# Designing a nanobody against a Chloroflexota DUF2442 protein

Target, a DUF2442 domain-containing protein from a Chloroflexota bacterium: MPVSVNILFGKVWVTLDDQRVIGLPLDAFPWLEHATPEQQRNYQASPISIYWPDLEDGIDMEYFTGEWALDRD

Starting nanobody (VHH): QVQLQESGGGLVQPGGSLRLSCAASGLTSSIIFMSWYRQAPGKERELVATTVAANGETQYADSVKGRFTISRDNAKNTVSLQMNSLKPEDTAVYYCNLIVLRGRGNESYWGQGTQVTVSS

Structure prediction before any mutation:
Amino acid sequence: MPVSVNILFGKVWVTLDDQRVIGLPLDAFPWLEHATPEQQRNYQASPISIYWPDLEDGIDMEYFTGEWALDRD
Amino acid sequence: QVQLQESGGGLVQPGGSLRLSCAASGLTSSIIFMSWYRQAPGKERELVATTVAANGETQYADSVKGRFTISRDNAKNTVSLQMNSLKPEDTAVYYCNLIVLRGRGNESYWGQGTQVTVSS
Repeated sequence: MPVSVNILFGKVWVTLDDQRVIGLPLDAFPWLEHATPEQQRNYQASPISIYWPDLEDGIDMEYFTGEWALDRD
Repeated sequence: QVQLQESGGGLVQPGGSLRLSCAASGLTSSIIFMSWYRQAPGKERELVATTVAANGETQYADSVKGRFTISRDNAKNTVSLQMNSLKPEDTAVYYCNLIVLRGRGNESYWGQGTQVTVSS
């Protein structure tokens, strides 16, 4: 579902294949906020998460959908 | 193939107004962000305003809040920047920027720039 990730204006934005653009506050992810712009651009997107290999951390897609506290499985 | 044409720059007195326009052609994919940047002599290029194409959310640099307004004409793939209460420190080359969805990822396109000069 995620097709693009952008970090702009203090947010991490994901663009989904259904055209939604969803931003989360970057300050919720200090490991990403304090990274260099080059490190921030080096990500791997999948249907379940966005992963940053240089940072050895990621954001679950449920954070963007608003259901990270509720597991549907 | 994507081309951005900026227009509307010029010489204006302090306190005056200008409206910049950026027309996009050759687009084959959806626009994610439409933005204006500016660069004054001897300074780094700075982000002035942006709009999120899908939802219309806008952001502005603190130095232009309340004076500048970004807007989009969806029918013409045009983004505009209304600049009011202009000051000499607004003097710069203004650049249109689009971030466009491209397969798995995105691509950034820039215009050639339009000069804005605020001087008495």

The target site comprised strand residues Val3, Ser4, Val5, Asn6, Leu8, Trp13, Thr15, Leu16, Gln19 and Val21, with Phe9 and Tyr43 in loops. All structures and binding outcomes here were computed, not measured. Numbering is sequential along each chain, rather than by an antibody scheme.

Each round's substitutions were made in the current lead and judged against it. The first lead, the starting nanobody, had no reliable modelled pose.

## Round 1: F33Y + T50L

F33Y + T50L, in CDR1 and CDR2, was predicted to be deleterious and was dropped. Neither parent nor variant docked convincingly, so contacts could not explain the difference.

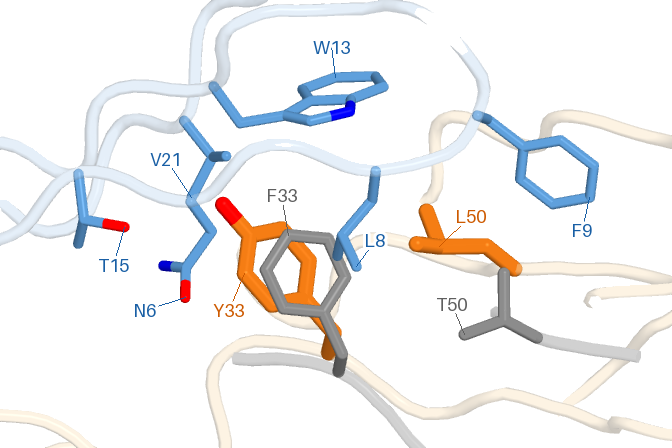
F33Y + T50L near target Leu8, Phe9 and Trp13, with old side chains gray, new ones orange and target residues blue. Dashes in these pictures mark polar contacts in a single prediction; the text goes by what most predictions agree on, which may be fewer bonds.

## Round 2: V52I

V52I in CDR2 increased predicted affinity and became the current lead. A defined pose emerged, with binder Ile52 against target Trp13 and Val21. The extra carbon probably helped it reach this hydrophobic surface.

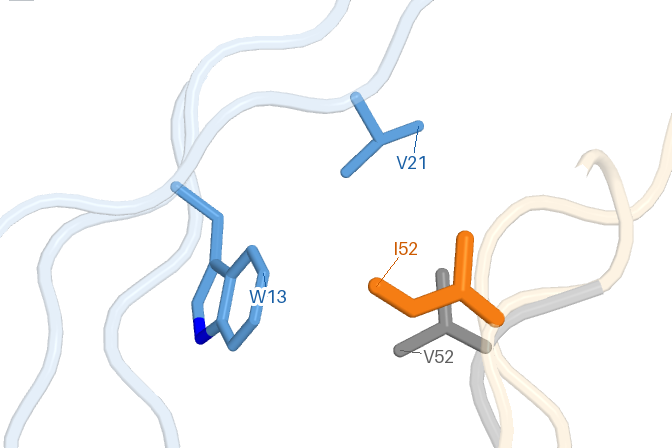
V52I with target Trp13 and Val21.

## Round 3: S30P + A54Y

S30P + A54Y was predicted to be neutral and was not kept. In CDR1, Pro30 met target Gln19, whereas serine had lacked a consistent partner. In CDR2, alanine's light touch on Gln19 gave way to tyrosine packing against target Arg20. Binder Ile32 also gained target Thr15 and Val21, yet the added contacts brought no net benefit.

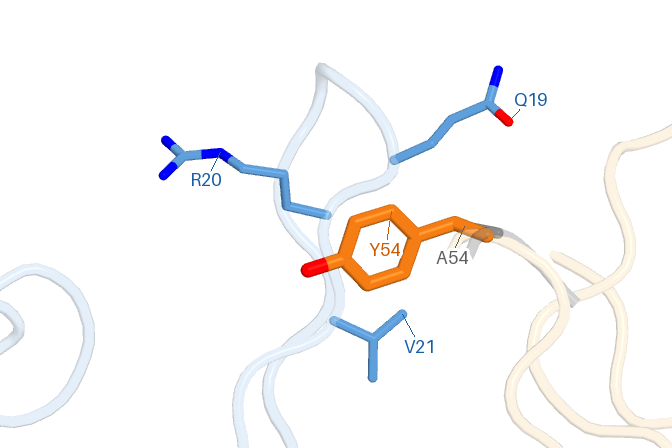
A54Y with target Gln19, Arg20 and Val21.

## Round 4: T50M + N106D

With T50M + N106D, predicted affinity rose sharply, and both were carried forward. Binder Thr50 had contacted only target Phe9; the longer, flexible methionine also reached Leu8 and Trp13, plausibly covering that nonpolar patch better. In CDR3, the hydrogen bond from position 106 moved from target Ser4 to Asn6, whose amide can donate to a carboxylate. Binder Ile32 gained target Thr15, while binder Leu101 lost target Val3. Neither substitution could be credited alone.

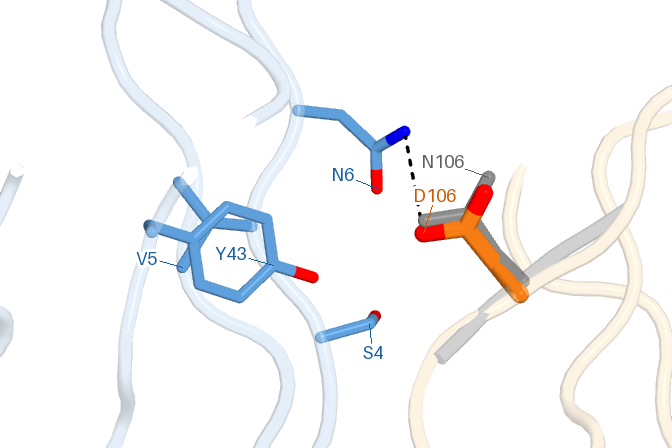
N106D with target Ser4, Val5, Asn6 and Tyr43.

## Round 5: I32H

I32H in CDR1 made binding much less likely, by the model, and was rejected. Isoleucine had rested on target Thr15; with histidine, no dependable pose remained. A polar ring was probably a poor substitute for an aliphatic side chain beside threonine's methyl group.

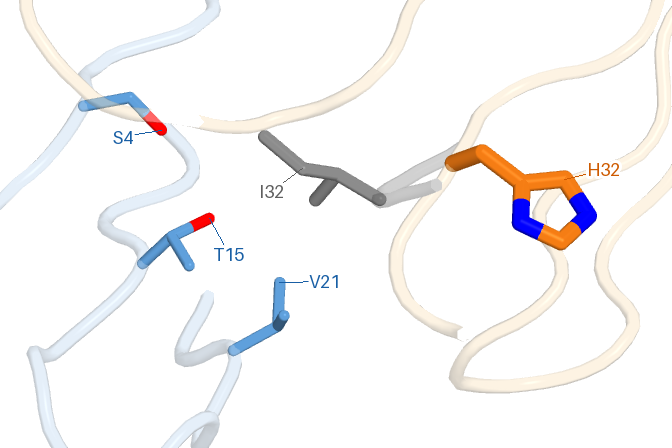
I32H with target Ser4, Thr15 and Val21.

## Round 6: I32A + I52P + I99L

I32A + I52P + I99L was predicted to bind far more weakly, and the current lead stood. The binder's isoleucines had covered target Thr15 (Ile32), Trp13 and Val21 (Ile52), and Asn6 (Ile99, in CDR3). The variant had no clear pose. Alanine offers less packing surface, proline constrains the backbone and leucine branches differently, so any could have contributed.

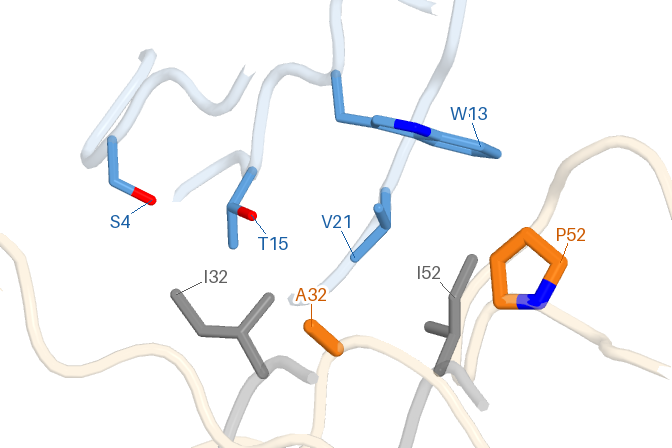
I52P and I32A with target Trp13, Thr15 and Val21.

## Round 7: S30P + A54S + Q59H

S30P + A54S + Q59H was predicted to bind more tightly and became the current lead. Binder Pro30 again picked up target Gln19, and Ser54 turned alanine's marginal contact into a hydrogen bond with the Gln19 backbone. In CDR2, His59 kept glutamine's partners, target Phe9 and Trp13, perhaps fitting these aromatics better with its flat ring. S30P had also appeared in neutral round 3, hinting that the other two mattered, though neither was isolated.

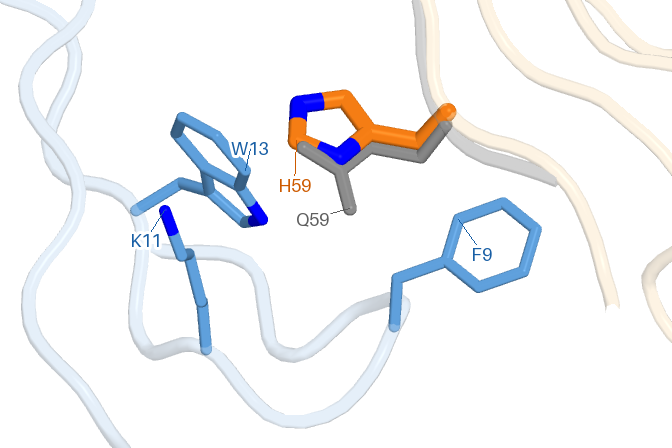
Q59H with target Phe9, Lys11 and Trp13.

## Round 8: R104Y

R104Y in CDR3 left predicted affinity essentially unchanged and was not adopted. Arginine had grazed target Val3 and Ala45, while tyrosine packed against Val3. Such different side chains faring alike suggested a tolerant, peripheral position.

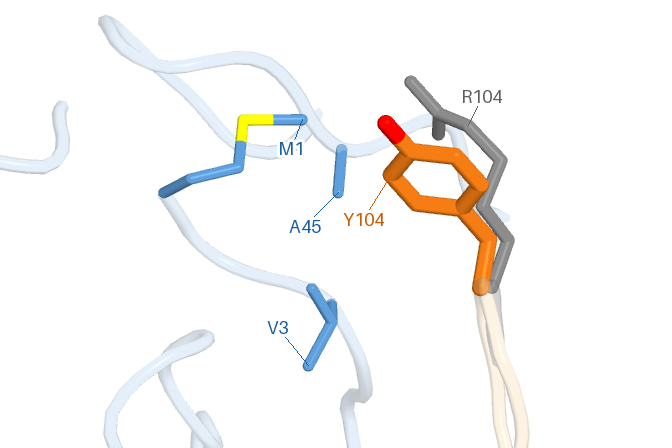
R104Y with target Met1, Val3 and Ala45.

## Round 9: P30Y + F33Y + H59E

P30Y + F33Y + H59E was predicted to be strongly deleterious and was discarded. In the current lead, Pro30 lay against target Gln19, Phe33 against Asn6, Leu8, Trp13 and Val21, and His59 against Phe9 and Trp13. The variant could not be placed reliably. A hydroxyl at 33 or a negative charge at 59 may have suited these largely nonpolar surroundings poorly, but the added bulk at 30 could also have mattered.

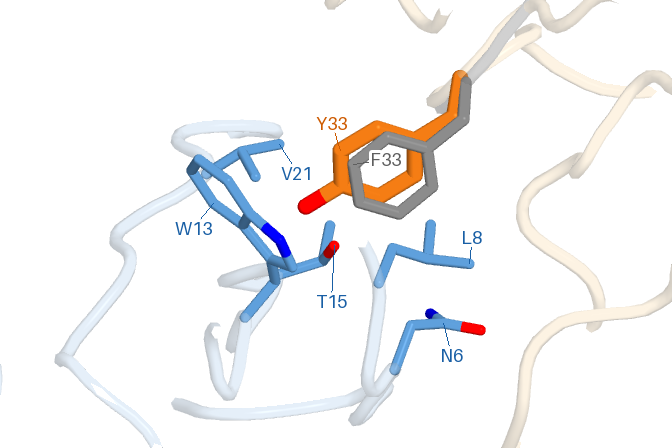
F33Y, overlaid on the earlier design's pose, with target Asn6, Leu8, Trp13 and Val21.

## Round 10: R102K + G103Q

R102K + G103Q in CDR3 was predicted to be beneficial, and both were retained. Lys102 brushed target Val3, where arginine had made no lasting contact, and Gln103 touched it as lightly as glycine had. Binder Leu101 gained target Thr15, while binder Ser54 lost its hydrogen bond. The direct contacts explained little; a subtle repositioning of the loop was one possibility.

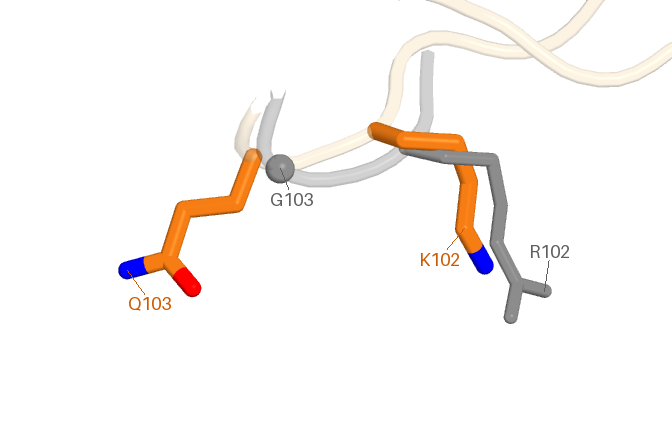
R102K + G103Q, with no target residue close enough to be drawn.

## Round 11: S54V + G105K

S54V + G105K caused a large decrease in predicted affinity and was set aside. Binder Val54 packed against target Gln19 and Val21, which serine had only skimmed. In CDR3, however, Gly105 had formed a backbone-to-backbone hydrogen bond with target Val3, and lysine held no stable contact. Binder Pro30 also lost target Gln19, and binder Ile32 and Leu101 lost target Thr15. The backbone pairing may have depended on glycine's small size or conformational freedom.

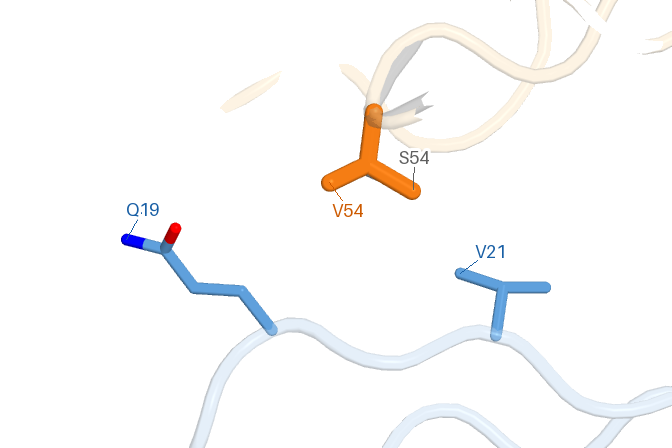
S54V with target Gln19 and Val21.

## Round 12: F33L + R104K

F33L + R104K was predicted to bind much more weakly and was not kept. Binder Leu33 retained target Asn6 but lost phenylalanine's contacts with Leu8, Trp13 and Val21. Lys104, like arginine, only grazed target Val3. Since position 104 had tolerated tyrosine, losing the broad aromatic ring at 33 was the likelier cause.

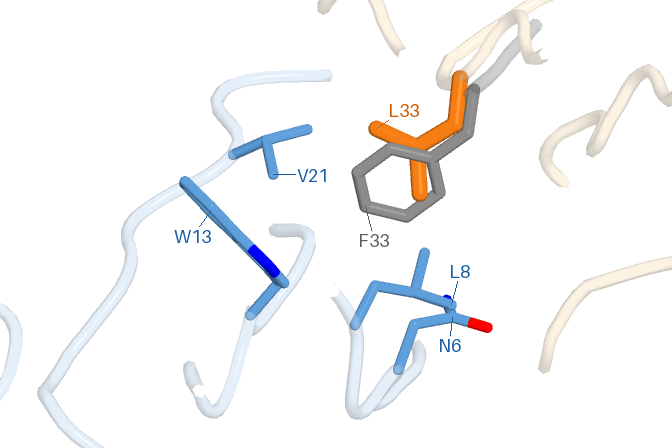
F33L with target Asn6, Leu8, Trp13 and Val21.

## Round 13: F33L + L101Q + D106T

By the model, F33L + L101Q + D106T was far less likely to bind, so the current lead remained. No credible pose formed. Besides removing the Phe33 ring, the variant made binder Leu101 polar where it had packed on target Val3 and Thr15. It also replaced binder Asp106, which had hydrogen-bonded to target Ser4 and Asn6. Their separate costs were unresolved.

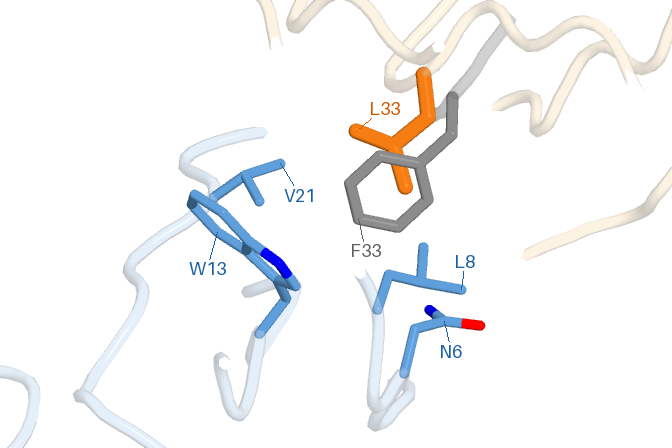
F33L with target Asn6, Leu8, Trp13 and Val21.

## Round 14: F33P + L101I

Predicted affinity fell steeply with F33P + L101I, which was dropped. The pose became uncertain. Proline probably could not span the target surface that binder Phe33 had covered, which obscured whether isoleucine could stand in for binder Leu101 against target Val3 and Thr15.

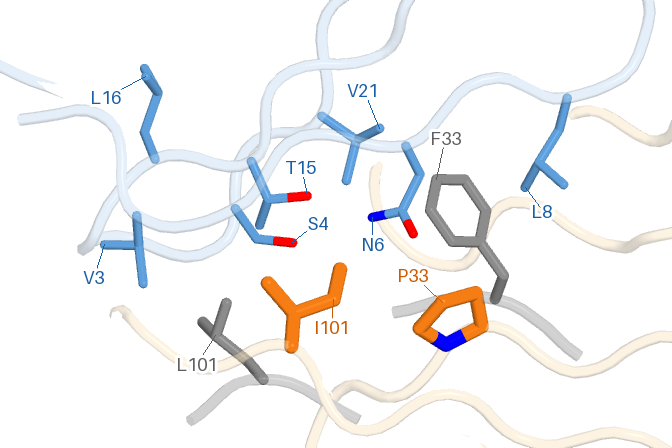
F33P + L101I, overlaid on the earlier design's pose, with target Val3, Asn6, Leu8, Thr15 and Val21.

## Round 15: F33N + D106N

F33N + D106N was predicted to be highly deleterious and was rejected. It yielded no trustworthy pose. Binder position 106 had held asparagine in the defined pose of round 2, so the small polar replacement for Phe33, facing target Leu8, Trp13 and Val21, seemed more damaging than altering the hydrogen bonds to Ser4 and Asn6.

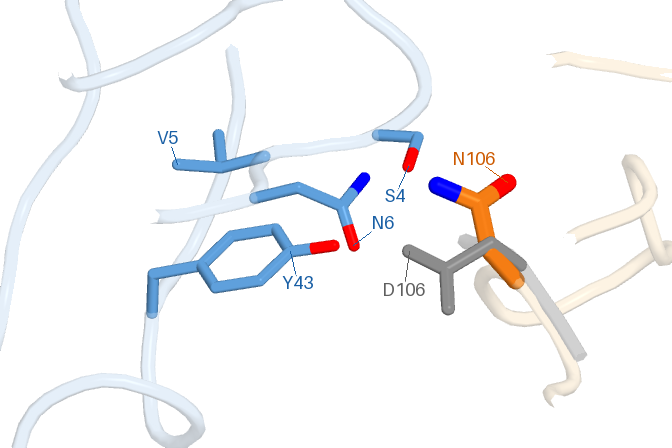
D106N, overlaid on the earlier design's pose, with target Ser4, Val5, Asn6 and Tyr43.

## Round 16: S54R + L101V

S54R + L101V decreased predicted affinity and was not carried forward. Binder Arg54 reached further than serine, hydrogen-bonding to the backbone of target Asp18 and packing against Gln19 and Arg20. The shorter binder Val101, though, lost target Thr15 and scarcely reached Val3, and binder Asp106 lost its hydrogen bond to target Ser4. The CDR3 losses apparently outweighed the new contacts.

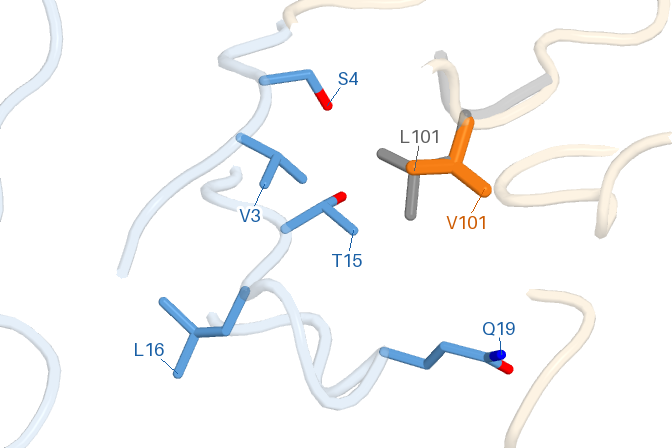
L101V with target Val3, Ser4 and Thr15.

## Round 17: I52T + G105L

I52T + G105L was predicted to bind far more weakly and was discarded. The smaller, polar binder Thr52 kept target Trp13 but lost Val21. Binder Leu105 packed against target Arg41, without glycine's backbone bond to Val3. Binder Leu47 and Met50 lost target Leu8, and binder Ile32 traded target Thr15 for Val21, suggesting a shifted pose. Binder Glu57 gained a salt bridge to target Lys11 and packing on Trp13, which did not compensate.

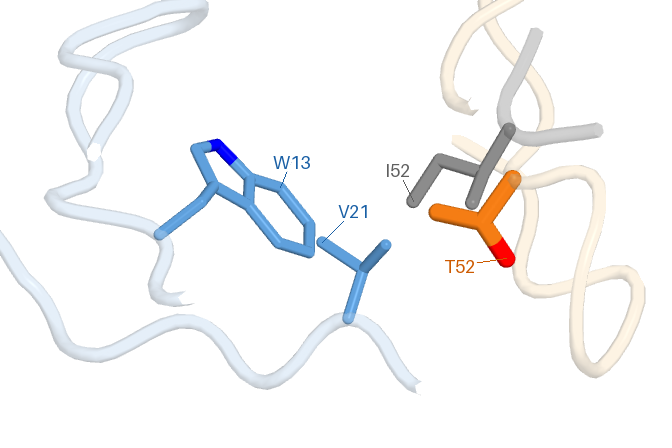
I52T with target Trp13 and Val21.

## The final design

The best design overall came from round 10 and carried S30P + T50M + V52I + A54S + Q59H + R102K + G103Q + N106D. It had a confidently modelled interface and was predicted to bind far more tightly than the start.

Final sequence: QVQLQESGGGLVQPGGSLRLSCAASGLTSPIIFMSWYRQAPGKERELVAMTIASNGETHYADSVKGRFTISRDNAKNTVSLQMNSLKPEDTAVYYCNLIVLKQRGDESYWGQGTQVTVSS

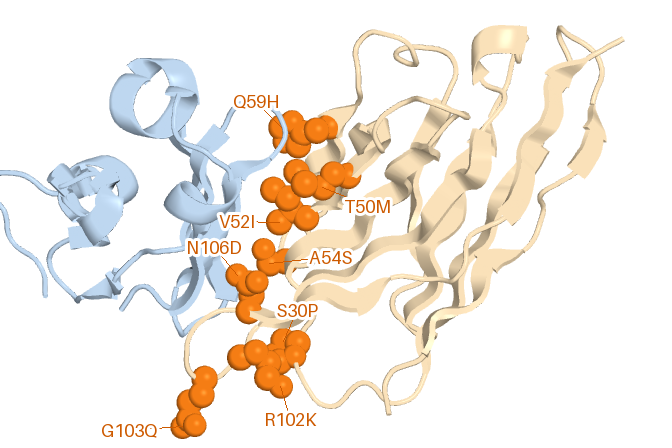
The final complex, with the target pale blue, the binder pale orange and side chains that differ from the start as orange spheres.

## What this target wants from a binder

The predictions favored close coverage of the hydrophobic patch formed by target Leu8, Phe9, Trp13 and Val21. The binder supplied an aromatic Phe33, aliphatic Ile52, long nonpolar Met50, the His59 ring and framework Leu47. Every variant replacing Phe33 fared worse, although all carried other substitutions.

Alongside that patch, the models favored aliphatic binder Ile32 and Leu101 on target Thr15, with Leu101 also reaching Val3, and placed binder Pro30 against target Gln19. Polar anchoring came from binder Gly105, paired with the target Val3 backbone, and binder Asp106, hydrogen-bonded to target Ser4 and Asn6.

The predictions argued against histidine at binder position 32 and, less directly, against smaller or more polar residues at 33, 52 and 101, or a bulky side chain at 105. Larger residues at binder positions 54 and 104 added contacts, but no variant carrying them improved predicted binding.